# Mutations in a nanobody designed against a Legionella AlpA family protein

The target was an AlpA family phage regulatory protein from Legionella.

Target sequence: MTKALPIRGVIRWPGLRTLFNDDISRSTIDRWIKDKRFPAKIQLGKNSVGWDLVEVEQWFQEKARTTKGVI

Starting nanobody, numbered sequentially along the chain: EVQLVESGGGVVQPGRSLRLSCAASGFTFINYIMHWVRQAPGKGLEWIGNILFLGYTDYNPSLKSLVTISRDDSTNTLYLQMNSLRAEDTAIYYCARAQFSMERGLGFAYWGKGTLVTVSS

In silico complex, binder last:
Amino acid sequence: MTKALPIRGVIRWPGLRTLFNDDISRSTIDRWIKDKRFPAKIQLGKNSVGWDLVEVEQWFQEKARTTKGVI
Amino acid sequence: EVQLVESGGGVVQPGRSLRLSCAASGFTFINYIMHWVRQAPGKGLEWIGNILFLGYTDYNPSLKSLVTISRDDSTNTLYLQMNSLRAEDTAIYYCARAQFSMERGLGFAYWGKGTLVTVSS
């Protein structure tokens, strides 16, 4: 019996910005990363960074738990 | 324009199962956290659970054993499977899309019109 693992991937800034409804700046994300309040960047190439999509989803899961009280 | 349309409600006997659907349009469905919420007659809103863009789910602990949320990104459809229905599960069931804003963080910005489920013998 094969255990199913979540699909893993890397999300880049344009995709990450879309998850934030295009209502967040790159400088805000970079500040959160510096403060250890958002997943660290992954170097993908010389001038290219991304984020582990599983870590990003976990971050959103934690934030969404407070949303259920704001109905 | 963002639209969420729930369906699958109706009258059902206690102990039976029911699957609700939420058809989504006007946005890139796979990028959003989706929620199910219900409101029983004369009561406030009760959060049922959510499903994240990779398919991970979280549930109201009091309902966890009775419900399952899934999504089909190829048809832009959110599902709520409910089992062992009881009279207290009578409610209008809504799907909702989470939306981030810098001012408020994650919140519910778009709601469907709801679908009524009546559990009655």
């Amino acid at each position: 019996m094969t255990k199913a693992l979540p699909i893993r991937g890397v999300i880049r800034w344009p995709g990450l910005r879309t998850l934030f409804n295009d209502d967040i700046s790159r400088s805000t994300i970079d500040r959160w990363i510096k403060d250890k309040r958002f997943p660290a960047k992954i170097q993908l190439g010389k001038n290219s960074v991304g984020w582990d999509l599983v870590e990003v989803e976990q971050w959103f899961q934690e934030k969404a738990r407070t949303t259920k009280g704001v109905i | 324009e963002v639209q969420l349309v729930e369906s699958g409600g109706g009258v059902v006997q206690p102990g039976r199962s029911l699957r609700l659907s939420c058809a989504a349009s006007g946005f890139t469905f796979i990028n959003y956290i989706m929620h199910w919420v219900r409101q029983a007659p004369g009561k406030g809103l009760e959060w049922i659970g959510n499903i994240l863009f990779l398919g991970y789910t979280d549930y109201n602990p009091s309902l966890k054993s009775l419900v399952t949320i899934s999504r089909d990104d190829s048809t832009n459809t959110l599902y709520l499977q409910m089992n062992s229905l009881r009279a207290e599960d009578t409610a209008i069931y809504y799907c909702a899309r989470a939306q981030f804003s810098m001012e408020r963080g994650l919140g519910f910005a778009y709601w469907g019109k709801g679908t009524l489920v009546t559990v009655s013998s």

All structures and binding outcomes here were computed, and none was tested at the bench.

## F100D

The F100D mutation, in the nanobody's CDR3, lowered predicted affinity relative to the starting design. Phe100 had rested against the target's Phe20 and Ile24, whereas the aspartate mutant could not be placed reliably on the target. A short, charged side chain was probably a poor partner for those hydrophobic residues. The starting design remained the current lead.

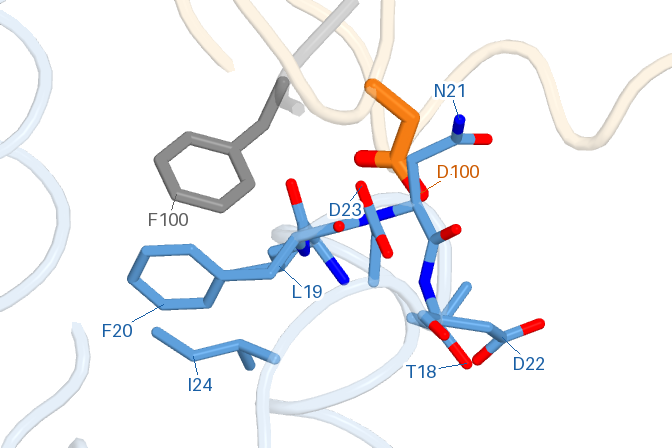
F100D laid onto the earlier design's pose, with the old side chain in gray, the new one in orange and target residues, including Phe20, Asp23 and Ile24, in blue. Only one of the repeated predictions is pictured each time, with dashes for its possible hydrogen bonds; a bond that most other predictions lack is treated as absent in the text.

## F100W

At the same position, F100W was expected to help, and this mutant became the current lead. Trp100 kept the contact with the target's Phe20 and traded Ile24 for Asp23, Trp32 and Trp59. Its backbone formed a hydrogen bond to the target's Asn21, and its side chain formed one to the backbone of Asp23. Elsewhere, the nanobody's Leu52 came into contact with the target's Phe60.

Tryptophan offers a broader aromatic surface than phenylalanine, along with a ring NH that can donate a hydrogen bond. Both features plausibly suited a site where aromatic side chains lay beside accessible backbone.

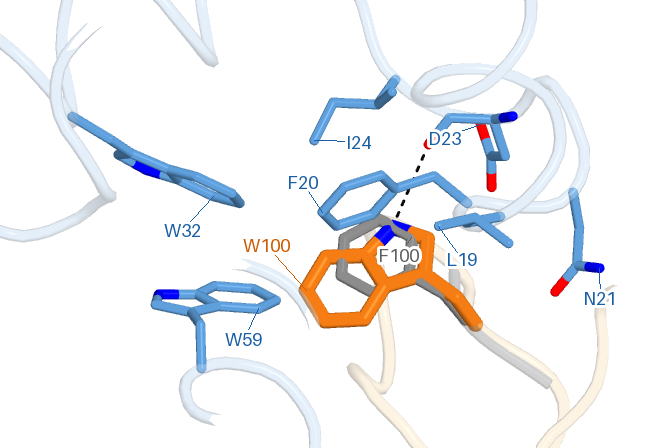
F100W among the target's Phe20, Asn21, Asp23, Ile24, Trp32 and Trp59.

## S101P

With S101P, one residue further along CDR3, predicted affinity was much lower. Ser101 had only grazed the target's Asp23, yet the mutant gave no dependable model of the complex. Proline restricts the backbone and removes its NH, so it may have disturbed the loop shape that presented neighboring Trp100. Serine was retained.

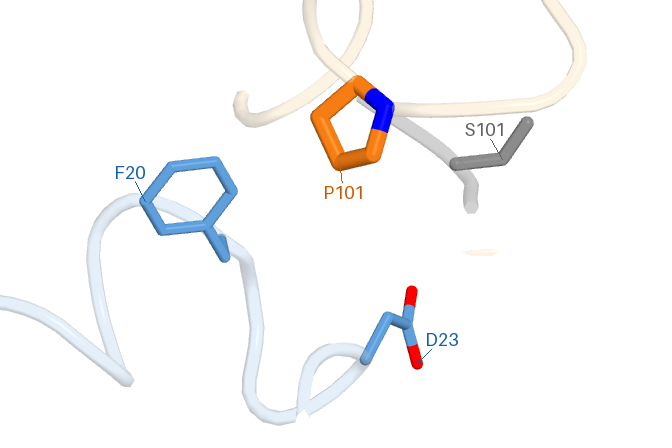
S101P near the target's Phe20 and Asp23.

## I33F

The CDR1 mutation I33F was predicted to be harmful and was not kept. Both isoleucine and phenylalanine lay against the target's Phe60, so the larger ring found no new partner. Meanwhile, the nanobody's Asn31 switched from the target's Leu19 to Thr18, and its Met102 lost touch with the target's Thr28. The extra bulk may have nudged the surrounding interface into a poorer fit.

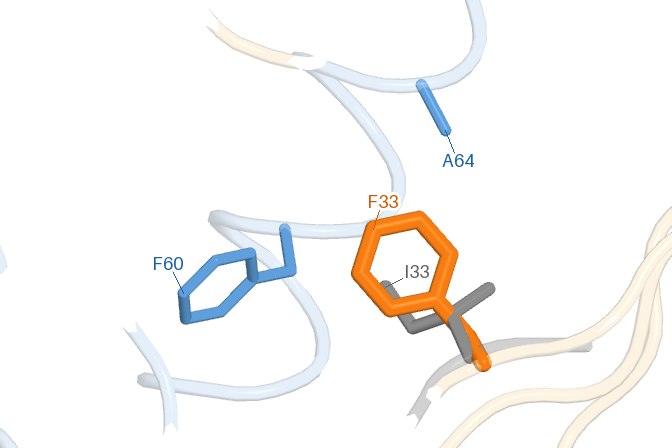
I33F beside the target's Phe60 and Ala64.

## M102E

M102E, in CDR3, left predicted affinity essentially unchanged. Met102 had touched the target's Asp23, Ile24 and Thr28 while hydrogen bonding to Asp23 through its backbone. Glutamate preserved the backbone bonding and the Ile24 contact and added a hydrogen bond to Thr28, but it also brought a negative charge close to Asp23. The nanobody's Trp100 shifted its packing from the target's Asp23 to Ile24. New hydrogen bonding and charge repulsion may have roughly cancelled, and the current lead kept methionine.

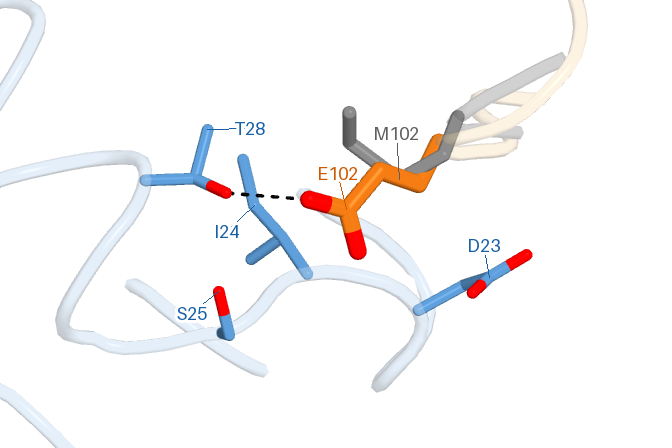
M102E with the target's Asp23, Ile24, Ser25 and Thr28.

## M102H and L106K

Together, the CDR3 mutations M102H and L106K were expected to hurt badly, and the pair was dropped. In the current lead, Met102 met the target's Asp23, Ile24 and Thr28, while Leu106 nestled against Phe60, Lys63 and Ala64 on a target helix. No trustworthy bound arrangement emerged for the mutant. A lysine at 106 could have put charge on a largely nonpolar patch, close to the like charge of Lys63, but this mutant alone could not separate the two mutations.

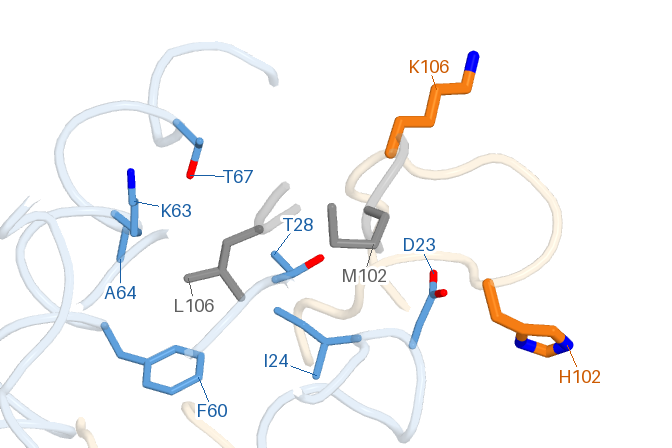
M102H and L106K laid onto the earlier design's pose, near target residues including Asp23, Ile24, Phe60, Lys63 and Ala64.

## M102R

Predicted affinity was lower with M102R, so methionine stayed. Arg102 held the backbone hydrogen bond to the target's Asp23 but gave up methionine's packing against Asp23, Ile24 and Thr28. Although arginine and aspartate carry opposite charges, no salt bridge appeared. The likely cost was that the side chain lost its contacts and made none in exchange.

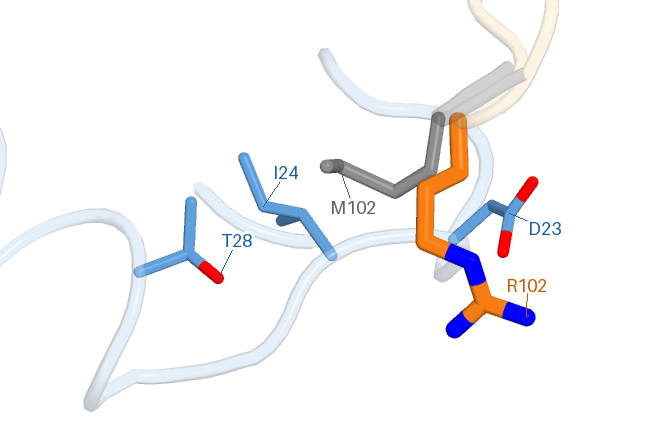
M102R alongside the target's Asp23, Ile24 and Thr28.

## Y56T

In CDR2, Y56T was predicted to be helpful and entered the current lead. Tyr56 had leaned on the target's Gln61, whereas Thr56 formed a hydrogen bond to Glu57 on the same helix. Threonine carries its hydroxyl much closer to the backbone than tyrosine does, which apparently put it at a useful distance from the carboxylate.

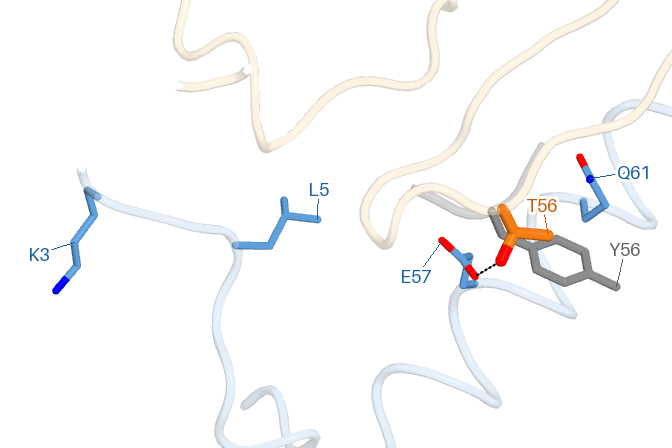
Y56T with the target's Lys3, Leu5, Glu57 and Gln61.

## W100R

The CDR3 mutation W100R sharply lowered predicted affinity and was discarded. Tryptophan had fitted among the target's Phe20, Trp32 and Trp59, and with arginine the nanobody's position on the target became uncertain. Arginine is also large and can donate hydrogen bonds, so those properties alone seemed insufficient. Its charged group was probably a poor substitute for a broad, mostly nonpolar ring system.

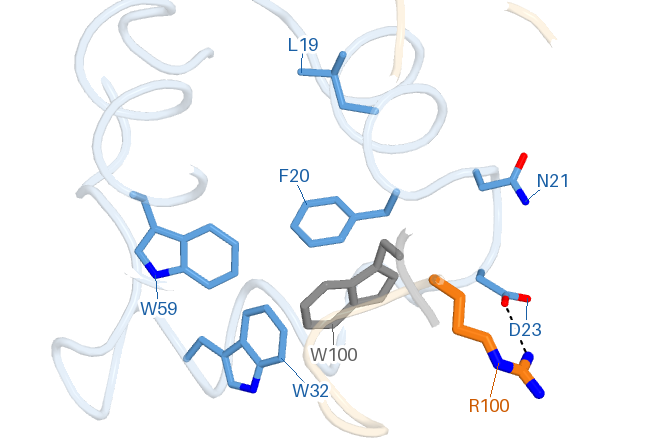
W100R amid target residues including Phe20, Asp23, Trp32 and Trp59.

## M102H

On its own, M102H was predicted to be harmless but no improvement, and it was not adopted. Histidine lost methionine's contact with the target's Ile24, kept the packing and backbone hydrogen bond to Asp23, and added a side-chain hydrogen bond to that aspartate. As with glutamate, a new polar contact may have offset lost packing.

This result pointed to L106K as the likely source of harm in the earlier double mutant, although the current lead had since acquired Y56T.

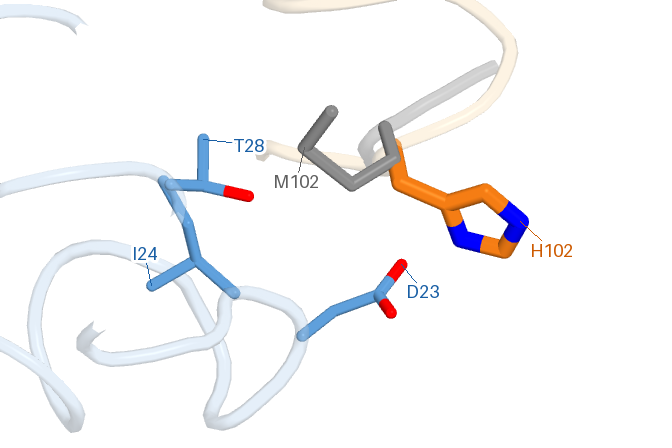
M102H next to the target's Asp23, Ile24 and Thr28.

## F53R

F53R, in CDR2, was expected to hurt, and phenylalanine stayed. Arg53 still touched the target's Leu19, Glu57 and Phe60, kept the backbone hydrogen bond to Glu57 and even formed a salt bridge with it. However, the nanobody's Leu52 lost contact with the target's Phe60, and its Thr56 no longer bonded to Glu57. Arginine may have competed with threonine for the same carboxylate while suiting its hydrophobic neighbors less well. A new salt bridge has to be weighed against what it displaces.

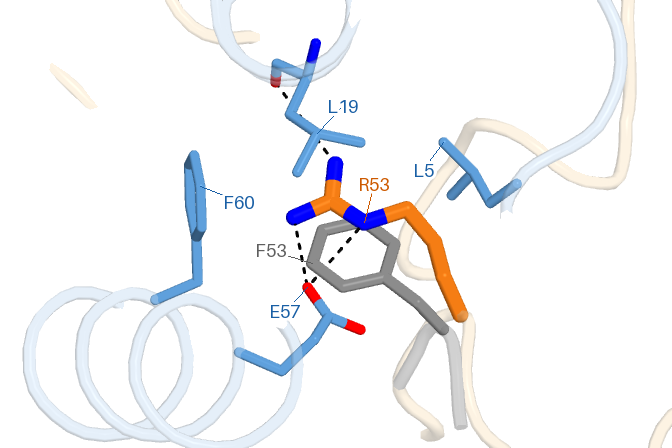
F53R with the target's Leu5, Leu19, Glu57 and Phe60.

## N50T

Predicted affinity was higher with the CDR2 mutation N50T, which was carried forward. Asn50 had formed a hydrogen bond to the target's Gln61, while Thr50 made no consistent contact with the target. The contacts therefore did not explain the gain. Threonine might have supported the local nanobody structure better, but that remained conjecture.

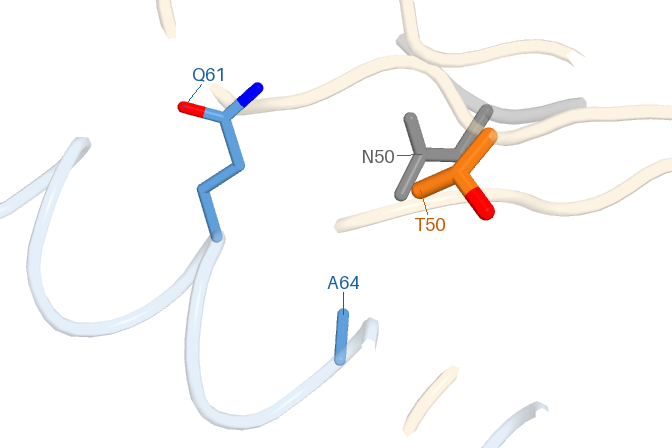
N50T near the target's Gln61 and Ala64.

## W100F

Restoring the original CDR3 residue with W100F made predicted affinity much lower. Phe100 touched the target's Phe20 and Trp59 but lacked tryptophan's packing against Asp23 and Trp32 and its hydrogen bonds to Asn21 and Asp23.

The nanobody also shifted on the target. Its Phe53 reached the target's Leu53 and Val56 but lost the backbone hydrogen bond to Glu57. Its Val37 parted from the target's Ile71, and its Gln99 stopped bonding to the target's Asn21. Trp100 thus appeared to help seat the whole binder, and it was retained.

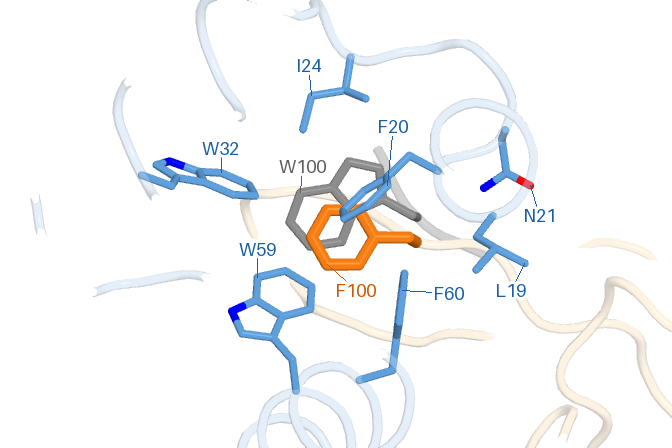
W100F among target residues including Phe20, Asn21, Trp32 and Trp59.

## L52Y and W100K

Combining L52Y in CDR2 with W100K in CDR3 was predicted to be very harmful, and neither was kept. Leu52 had sat against the target's Glu57, Phe60 and Gln61, and Trp100 against its aromatic cluster, but the mutant had no convincing bound structure to compare. Lysine at 100 was a reasonable suspect, given the results for aspartate and arginine there. The effect of the bulkier tyrosine at 52 was not isolated.

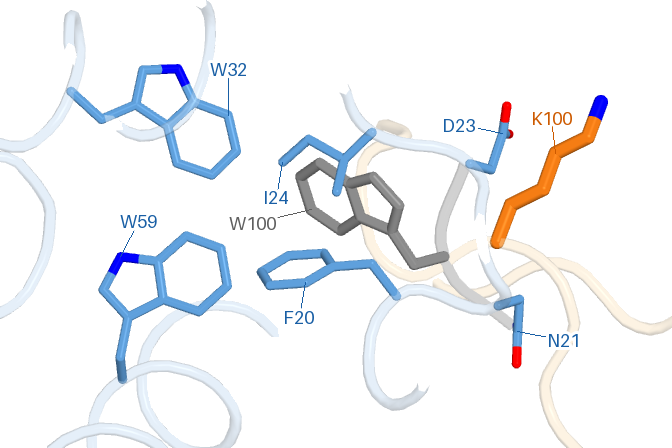
W100K with target residues including Phe20, Asp23, Trp32 and Trp59.

## D58H

The CDR2 mutation D58H was expected to hurt substantially. Asp58 had formed a salt bridge with the target's Arg65. Histidine touched both Arg65 and Ala64 but did not reproduce the charge pair, and the nanobody's framework residue Trp47 lost contact with the target's Lys68. Histidine is mostly uncharged at neutral pH, so the result suggested that negative charge mattered more here than added packing. Aspartate stayed.

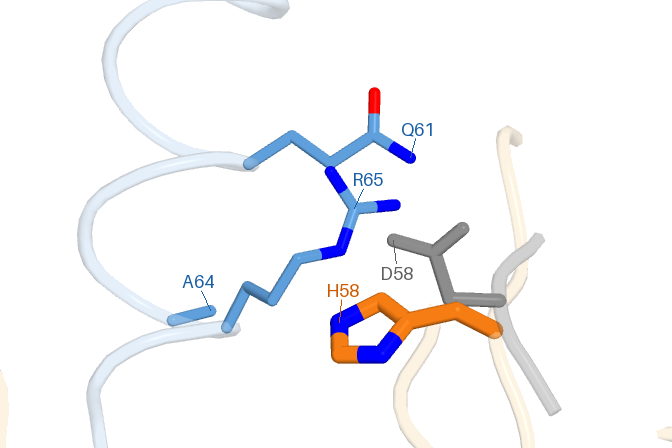
D58H beside the target's Gln61, Ala64 and Arg65.

## L52F and W100F

With L52F in CDR2 and W100F in CDR3, predicted affinity fell steeply, leaving the current lead unchanged. Phe52 kept leucine's target partners, Glu57, Phe60 and Gln61. Phe100 touched the target's Phe20, Trp32, Trp59, Phe60 and Lys63 but made none of tryptophan's hydrogen bonds.

Elsewhere, the nanobody's Phe53 gained contact with the target's Leu53 and Val56. Its Val37, Asp58 and Gln99 lost, respectively, packing against Ile71, the salt bridge to Arg65 and the hydrogen bond to Asn21 on the target. Wider packing apparently could not make up for these losses. Since W100F alone had also been very harmful in the predictions, little could be concluded about L52F.

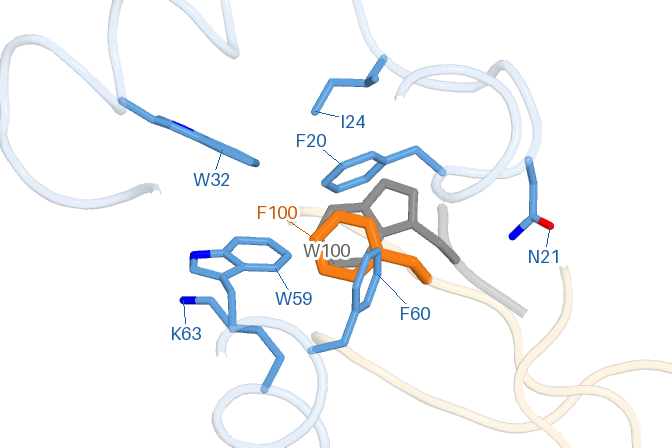
W100F with target residues including Phe20, Trp32, Trp59, Phe60 and Lys63.

## G107Y and F108I

The adjacent CDR3 mutations G107Y and F108I together raised predicted affinity, and both joined the current lead. Neither glycine nor tyrosine at 107 engaged the target consistently. Phe108 had rested on the target's Ile71, which Ile108 only brushed. These contacts offered no explanation for the gain. A change in the loop's flexibility or internal packing was possible, and neither mutation could be credited separately.

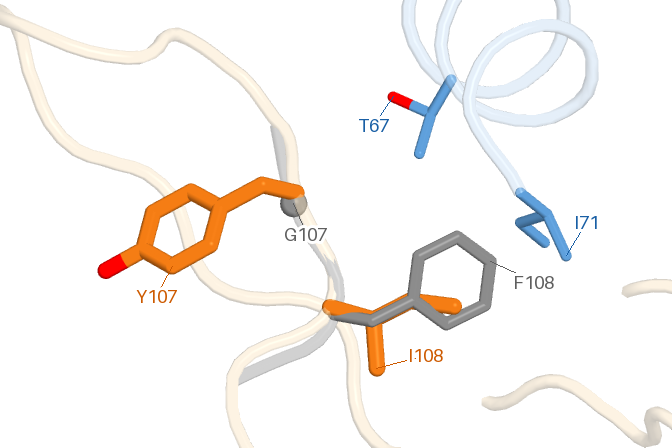
G107Y and F108I with the target's Thr67 and Ile71.

## L54H

L54H, in CDR2, was predicted to be harmful, so leucine was kept. Leu54 had lain against the target's Leu53, Val54 and Glu57. Histidine exchanged Val54 for the target's Ile7 and preserved the backbone hydrogen bond to Glu57. In addition, the nanobody's Phe53 lost its packing against Glu57, while its Asn31 gained contact with the target's Thr18. A polar ring probably matched this aliphatic patch less well than leucine did.

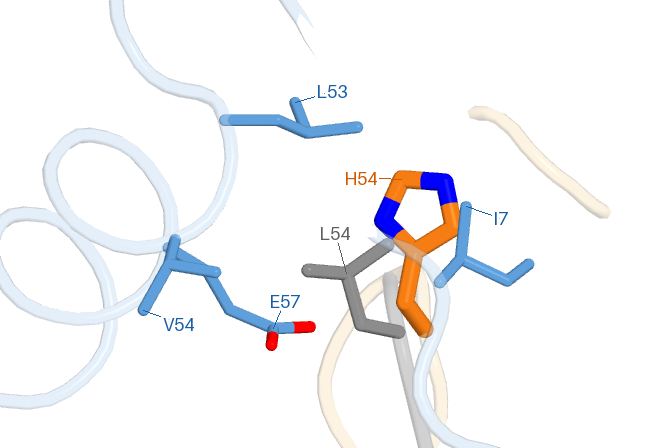
L54H near the target's Ile7, Leu53, Val54 and Glu57.

## The final design

The best design overall carried N50T, Y56T, F100W, G107Y and F108I, and its predicted affinity was much higher than that of the starting nanobody. Its interface was modelled with confidence.

Final sequence: EVQLVESGGGVVQPGRSLRLSCAASGFTFINYIMHWVRQAPGKGLEWIGTILFLGTTDYNPSLKSLVTISRDDSTNTLYLQMNSLRAEDTAIYYCARAQWSMERGLYIAYWGKGTLVTVSS

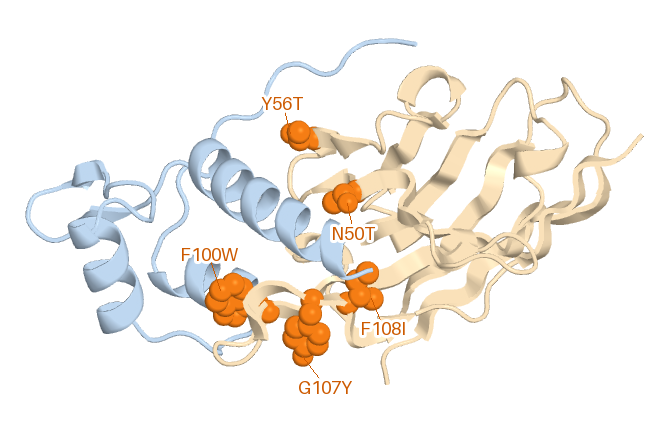
The whole final complex, with the target in pale blue, the nanobody in pale orange and the side chains that differ from the start as orange spheres.

## What this target wants from a binder

The predictions most clearly favored tryptophan at nanobody position 100, where it combined packing against the target's Phe20, Trp32 and Trp59 with hydrogen bonds to the loop holding Asn21 and Asp23. Phenylalanine and every mutant with a charge there fared worse. Nanobody position 102 was more permissive, accepting methionine, glutamate or histidine, though not arginine.

Along the target helix from Leu53 to Arg65, the favored design presented hydrophobic side chains at Ile33, Leu52, Phe53, Leu54 and Leu106, most of them gathered around the target's Phe60. The evidence for Leu52 and Leu106 was less direct, since they were changed only in double mutants. The helix's charged residues were best met by short polar partners, with the nanobody's Thr56 bonding to Glu57 and its Asp58 pairing with Arg65. The predictions also favored Thr50 and the combination of Tyr107 and Ile108 in the nanobody, for reasons the contacts did not reveal.

They argued against proline at nanobody position 101, a bulky ring at 33, loss of the negative charge at 58, and charged or polar replacements at 53, 54 and probably 106, even where the replacement gained a contact of its own.